# Minibinder design against a Gemmatimonadota macro domain

Target, a macro domain-containing protein from Gemmatimonadota: MIEVVVEDLAFLKVDAVLRPASDSLDPVASVSSRLDQLAGPAFAEERRIQSAMEVGSAVVTGAGDLSAQFVIHIVIRGERSNATTDSVRRALTSAWQRAAAWGLERIAGPPVGAGAGQLALADAAELMAQTFAVHCRSGRPPTSLQIVVERDDERDIIEAAIRRVDR

Starting design, an 82-residue minibinder: MTAEEEARAALEEAEELAKDFDIPSPKGFERFKKTAIERVKNANKGLKLSLSTVDGKAFIELALYDADTGVKEGSIVFIEKD

Predicted starting complex, target first:
Amino acid sequence: MIEVVVEDLAFLKVDAVLRPASDSLDPVASVSSRLDQLAGPAFAEERRIQSAMEVGSAVVTGAGDLSAQFVIHIVIRGERSNATTDSVRRALTSAWQRAAAWGLERIAGPPVGAGAGQLALADAAELMAQTFAVHCRSGRPPTSLQIVVERDDERDIIEAAIRRVDR
Amino acid sequence: MTAEEEARAALEEAEELAKDFDIPSPKGFERFKKTAIERVKNANKGLKLSLSTVDGKAFIELALYDADTGVKEGSIVFIEKD
């Protein structure tokens, strides 16, 4: 089940939040930076001990002071490259596999890959819906995805994009 | 010793070692404990405990990995108290 909500991702009580990141786990979007800020210094230390990641991969860590139980770091680009449709699709696929491996049922995330120089909001939403639907055919977790935005007009765009994927 | 028995032993050892450590994600750790054994038992995962030092601070890492590929799928850490 996919829902689109206008909420603050940092305070959602879900099993895990999706955090867009670079291959060094640096924040690559304003939402990533906000999550890092609110998760606190211990989360920063936990994140820092992770090895460098491949683009298209994902890793689960604790969520520090966030309301979620875990963070799934989604590596959508390198430090000096832009996210592409391919890199975002691969990273999202990895994220669903990690959620399944960790038994995480309820996931919330931003429109992963959206942003200046990156993907259009609707395209990011379509990728999230497409990869989630493919993964859910396996019958494994997650079973719930909340796509979290800041404004009502963003919600309208994303809901329209998701409806196109259902067809 | 089965993979389940090894994973239970790793969790017990982590909790003992962590008495002198902070848990950055206590909710995550409690959830991890509840599900990790089931994943080892039913999903061909492994659970590995390791100790490391980064910039003079000790960390205990409890990592879940795919037993076939060796890929680390994630971890919970405990951080040396200041």

In the starting design, the binder's third strand paired with the target's backbone at V60. Its second helix lay against target D15, F70, A101 and W102, while its sheet and loops reached the target's stretch from A42 to Q50.

Nothing was measured: all structures and effects on binding came from computation. Every replacement was made in the binder, starting from the incumbent, the best design so far, and was kept only if the variant became the new incumbent.

## 1. R31K

R31K was predicted to bind worse. The arginine had made a salt bridge with target D15 and a hydrogen bond to Q69. Lysine lost both, though it still touched target F70 and the G103 backbone. Arginine's broad guanidinium group probably served several partners better than a single amine could.

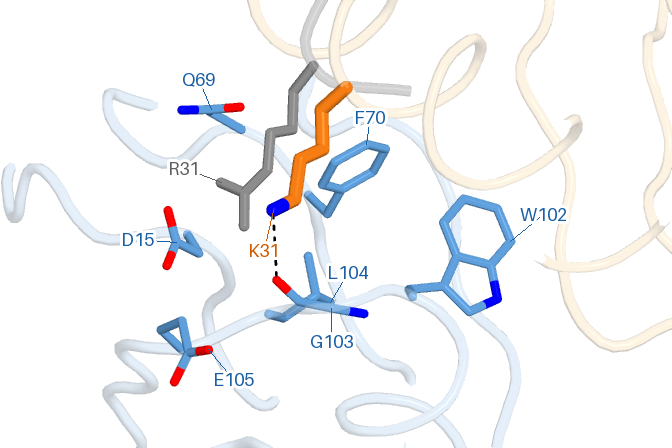
R31K (old side chain gray, new orange) among target residues in blue, including D15, Q69, F70 and G103. Only one of the repeated predictions is pictured each time, with dashes for its possible hydrogen bonds; the text counts only contacts that most of the models share.

## 2. G74S

With G74S, predicted affinity was much lower, and no reliable pose emerged. The third-strand glycine had only grazed target V59, V60 and W102. A hydroxyl may have been costly to bury in such nonpolar surroundings.

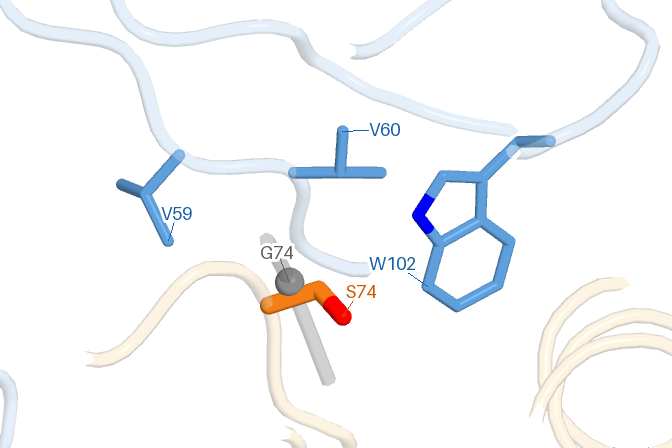
G74S beside target V59, V60 and W102.

## 3. V54R/F59Y/I79R

The modelled interaction got weaker with V54R/F59Y/I79R. In the binder's sheet, V54 had skimmed target R48 and I49, F59 had rested on E45 and I49, and I79 on A42. The variant's placement was uncertain, so no single replacement could be blamed.

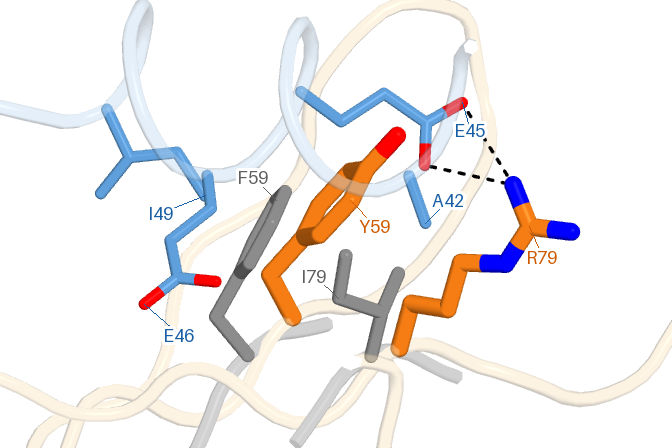
F59Y and I79R near target A42, E45, E46 and I49.

## 4. R31H/D55N

R31H/D55N was predicted to bind much worse, without a dependable pose. It removed the charges that had paired binder R31 with target D15 and binder D55 with target R48. Short, mostly neutral histidine and uncharged asparagine were probably poor substitutes.

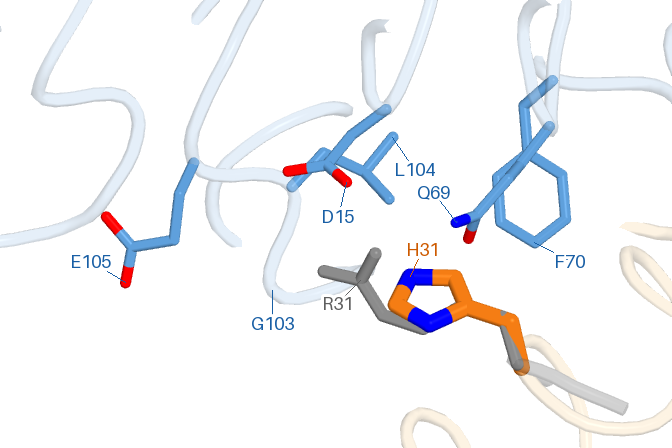
R31H, superimposed on the earlier design's pose, near target D15, Q69 and F70.

## 5. K57R/V77A

K57R/V77A raised predicted affinity and became the incumbent. On the binder's second strand, R57 formed a salt bridge with target E45, which lysine had hardly reached. On the third, A77 gave up valine's contact with target I49 but gained a backbone hydrogen bond to E46. Either change could have helped.

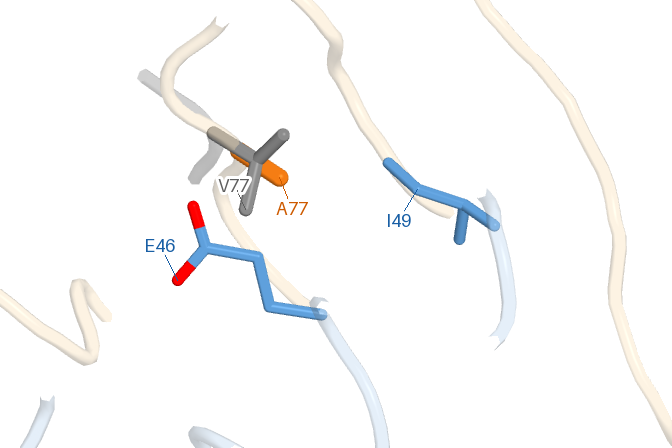
V77A beside target E46 and I49.

## 6. D55M/F59M

D55M/F59M made the modelled interaction much weaker. Binder M59 preserved the packing on target E45 and I49, but M55 could not replace aspartate's salt bridge to target R48. The bridge from binder R57 to target E45 also disappeared, suggesting that lost charge pairing contributed.

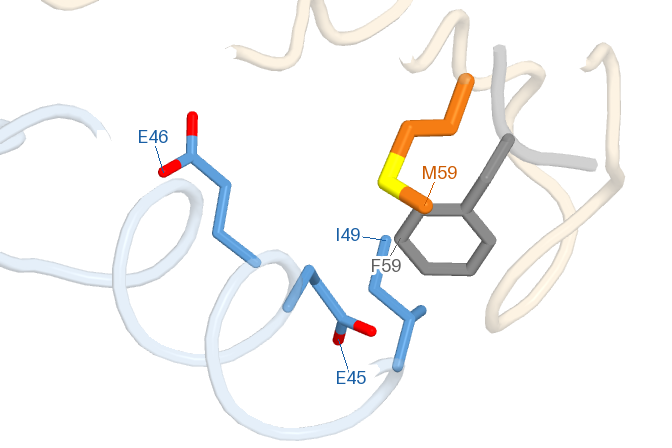
F59M against target E45, E46 and I49.

## 7. R57L/E73L

Predicted affinity fell sharply with R57L/E73L, and the pose became doubtful. Leucine could not reproduce binder R57's salt bridge with target E45. Binder E73 had paired with the target's V60 backbone and lain against R98, where an acid plausibly fitted better than a hydrocarbon.

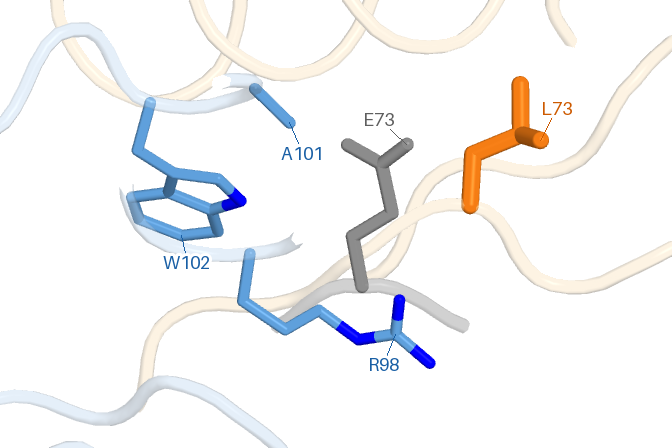
E73L, overlaid on the earlier design's pose, near target R98, A101 and W102.

## 8. K72L/A77V

K72L/A77V was predicted to bind far worse and could not be placed reliably. It removed the hydrogen-bonding amine that loop residue K72 had offered target Q50, and restored valine beside target E46. The contacts did not explain so large a loss.

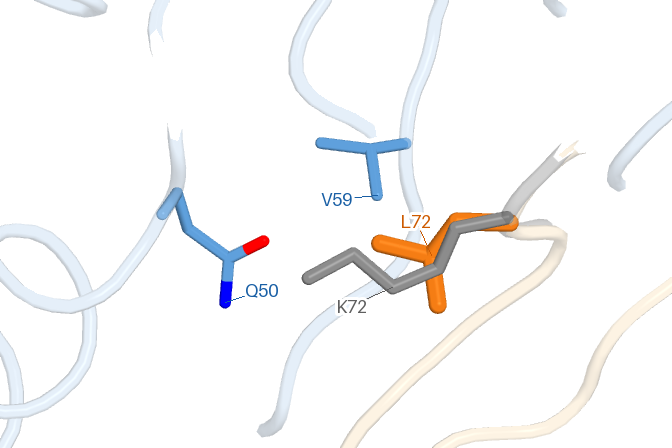
K72L, laid onto the earlier design's pose, beside target Q50 and V59.

## 9. R39Y/K72R

R39Y/K72R gave a much lower predicted affinity. Binder R72 retained the hydrogen bond to target Q50. In the second helix, R39 had packed against target A101 and hydrogen-bonded to its backbone, whereas tyrosine made no lasting contact. That loss was the likelier cause, though it was not tested alone.

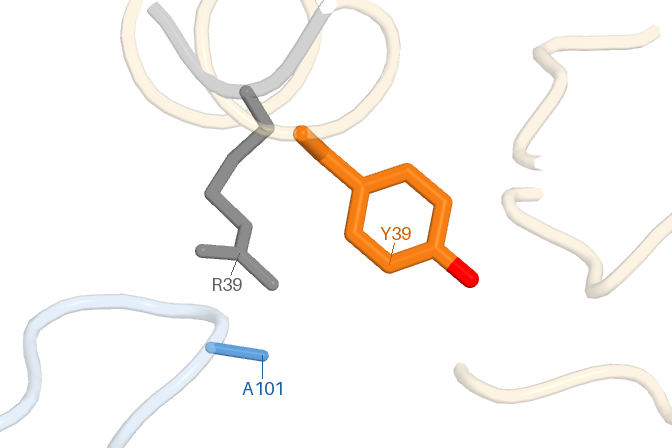
R39Y near target A101.

## 10. V54R/K72L/G74A

The modelled interaction got much stronger with V54R/K72L/G74A, which became the incumbent. Binder R54 formed a salt bridge with target E45 and lay along R48 despite their like charges. L72 traded the hydrogen bond to target Q50 for packing on V59. A74 settled against target V60 and W102, its methyl apparently suiting the space better than serine's polar side chain. Binder E73 also gained a salt bridge with target R98.

Credit could not be divided. V54R and K72L had each appeared in a rejected variant, so those failures had not ruled them out.

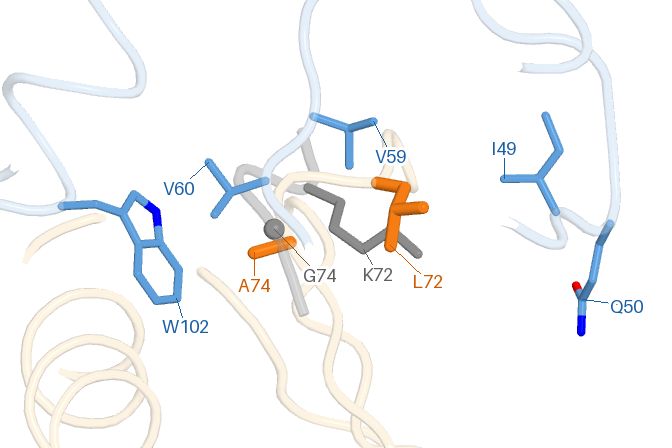
K72L and G74A with target Q50, V59, V60 and W102.

## 11. K27Y/R54D

K27Y/R54D was predicted to bind worse. In the second helix, Y27 still touched target Q69 but lost lysine's hydrogen bonds to the L66 and A68 backbone. Binder D54 gained a salt bridge with target R48 while facing the like charge of E45. With opposite charges so close on the target, either sign probably involved a compromise.

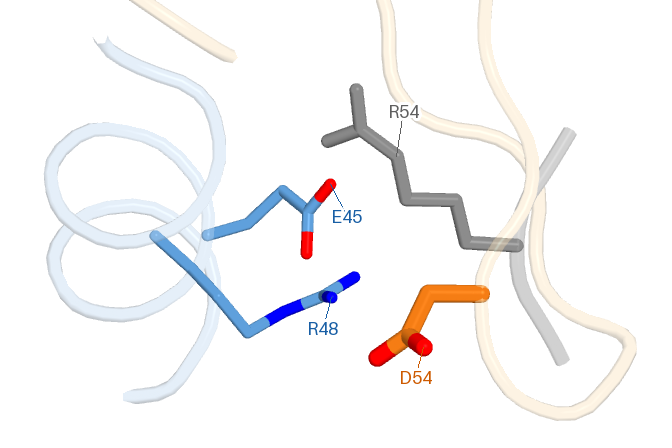
R54D with target E45 and R48.

## 12. R31W/F59M

R31W/F59M lowered predicted affinity greatly. Binder M59 kept its contact with target E45. W31 spread over target D15, Q69, F70 and L104, and its hydrogen bond went to the W102 backbone instead of G103. Broader packing apparently did not make up for the lost D15 salt bridge, although the methionine may have contributed.

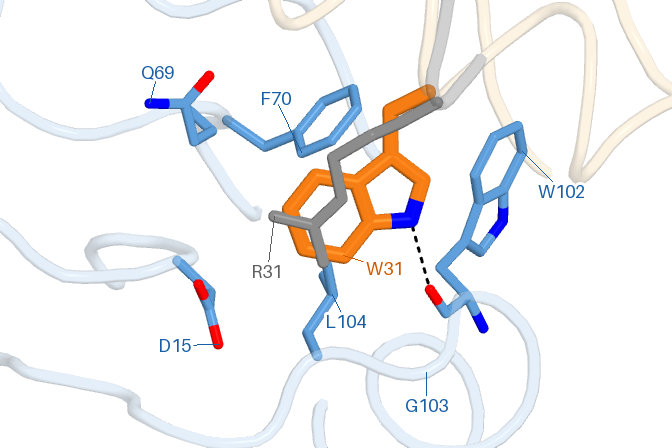
R31W among target D15, Q69, F70, W102 and L104.

## 13. E61R

E61R was predicted to bind better and became the incumbent. The second-strand glutamate had only brushed target R48, whereas arginine hydrogen-bonded to that residue's backbone. A long donor able to reach the carbonyl plausibly explained the gain, perhaps aided by the nearby acidic target residues E45 and E46.

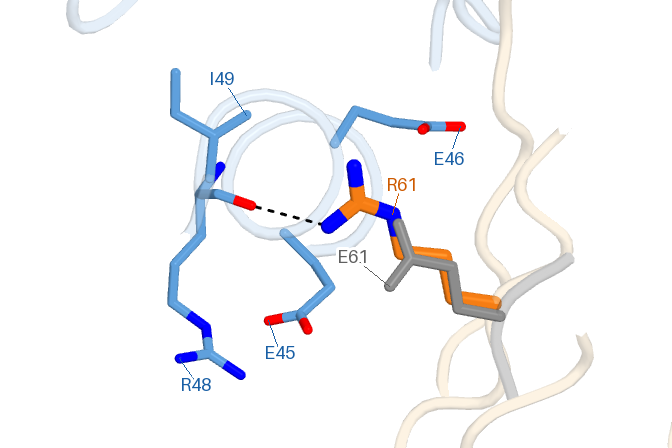
E61R near target E45, E46, R48 and I49.

## 14. L72Y/E73Q/A74Y

The modelled interaction got far weaker with L72Y/E73Q/A74Y, leaving no trustworthy pose. Glutamine removed the charge that binder E73 had paired with target R98. The tyrosines added bulk where binder L72 had met target V59 and A74 had met V60 and W102. Crowding at position 74 was a plausible but unisolated cause.

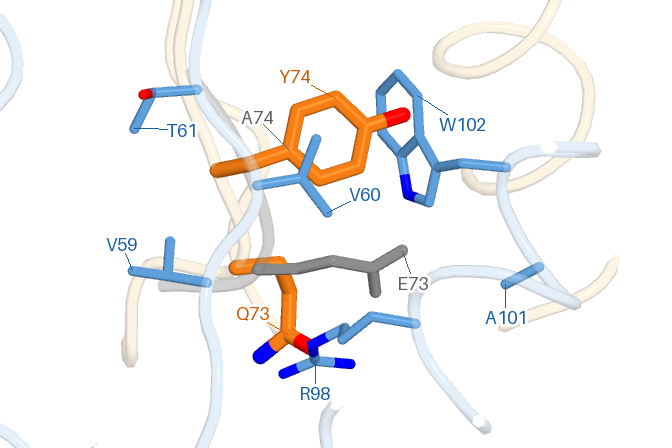
E73Q and A74Y, superimposed on the earlier design's pose, near target V59, V60, R98 and W102.

## 15. I37L/F59Y

I37L/F59Y left predicted affinity essentially unchanged, and the incumbent stayed. Binder position 37, in the second helix, had no persistent target contact with either side chain. Y59 lost the contact with target P41 but still lay on E45, suggesting that the added hydroxyl was tolerated.

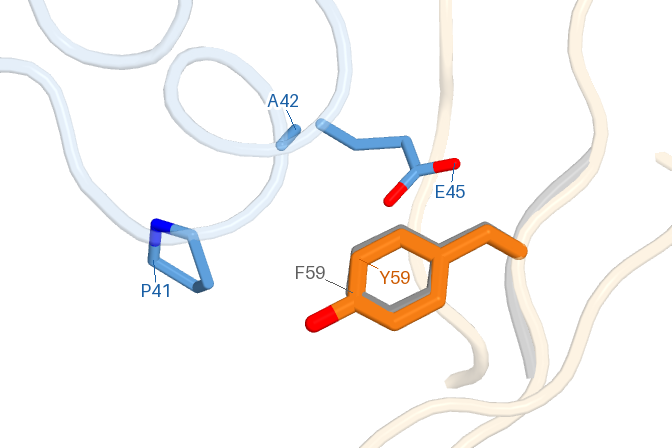
F59Y beside target P41, A42 and E45.

## 16. A77V

A77V was predicted to bind about as well as the incumbent and was not kept. Valine retained the packing on target E45 and E46 and the backbone hydrogen bond to E46. It also reached target A42, while binder F59 lost touch with P41. In this background, either small nonpolar residue seemed to fit.

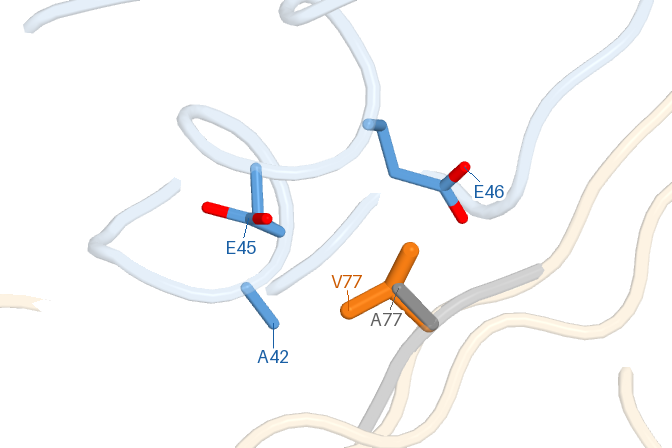
A77V against target A42, E45 and E46.

## What the predictions favored

The best design came from trial 13 and carried V54R/K57R/E61R/K72L/G74A/V77A. It was predicted to bind far better than the start, with a confidently modelled interface.

Final design: MTAEEEARAALEEAEELAKDFDIPSPKGFERFKKTAIERVKNANKGLKLSLSTRDGRAFIRLALYDADTGVLEASIAFIEKD

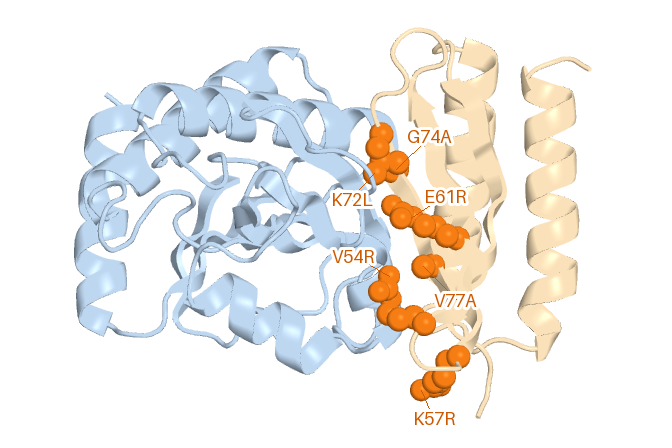
The final complex, with the target pale blue, the binder pale orange and side chains that differ from the start as orange spheres.

The predictions favored a binder strand paired with the target's backbone at V60 and G62, flanked by nonpolar packing: binder L72 on target V59, A74 on V60 and W102, and F32 and L64 on W102. Binder position 77 accepted alanine or valine in the final background, and 59 accepted phenylalanine or tyrosine.

Around that center, they favored arginine at binder 31 for target D15 and the G103 backbone, at 39 for A101, at 54 for E45, and at 61 for the R48 backbone, with glutamate at binder 73 for target R98. Binder R57 was retained, but its salt bridge was absent from the final model. Only R31 and R61 among these had support from single replacements.

The predictions argued against a polar or bulky residue at binder 74 and against exchanging R31, even for lysine. More tentatively, since these changes came in combinations, they also disfavored removing the charge at binder 39, 55, 57 or 73.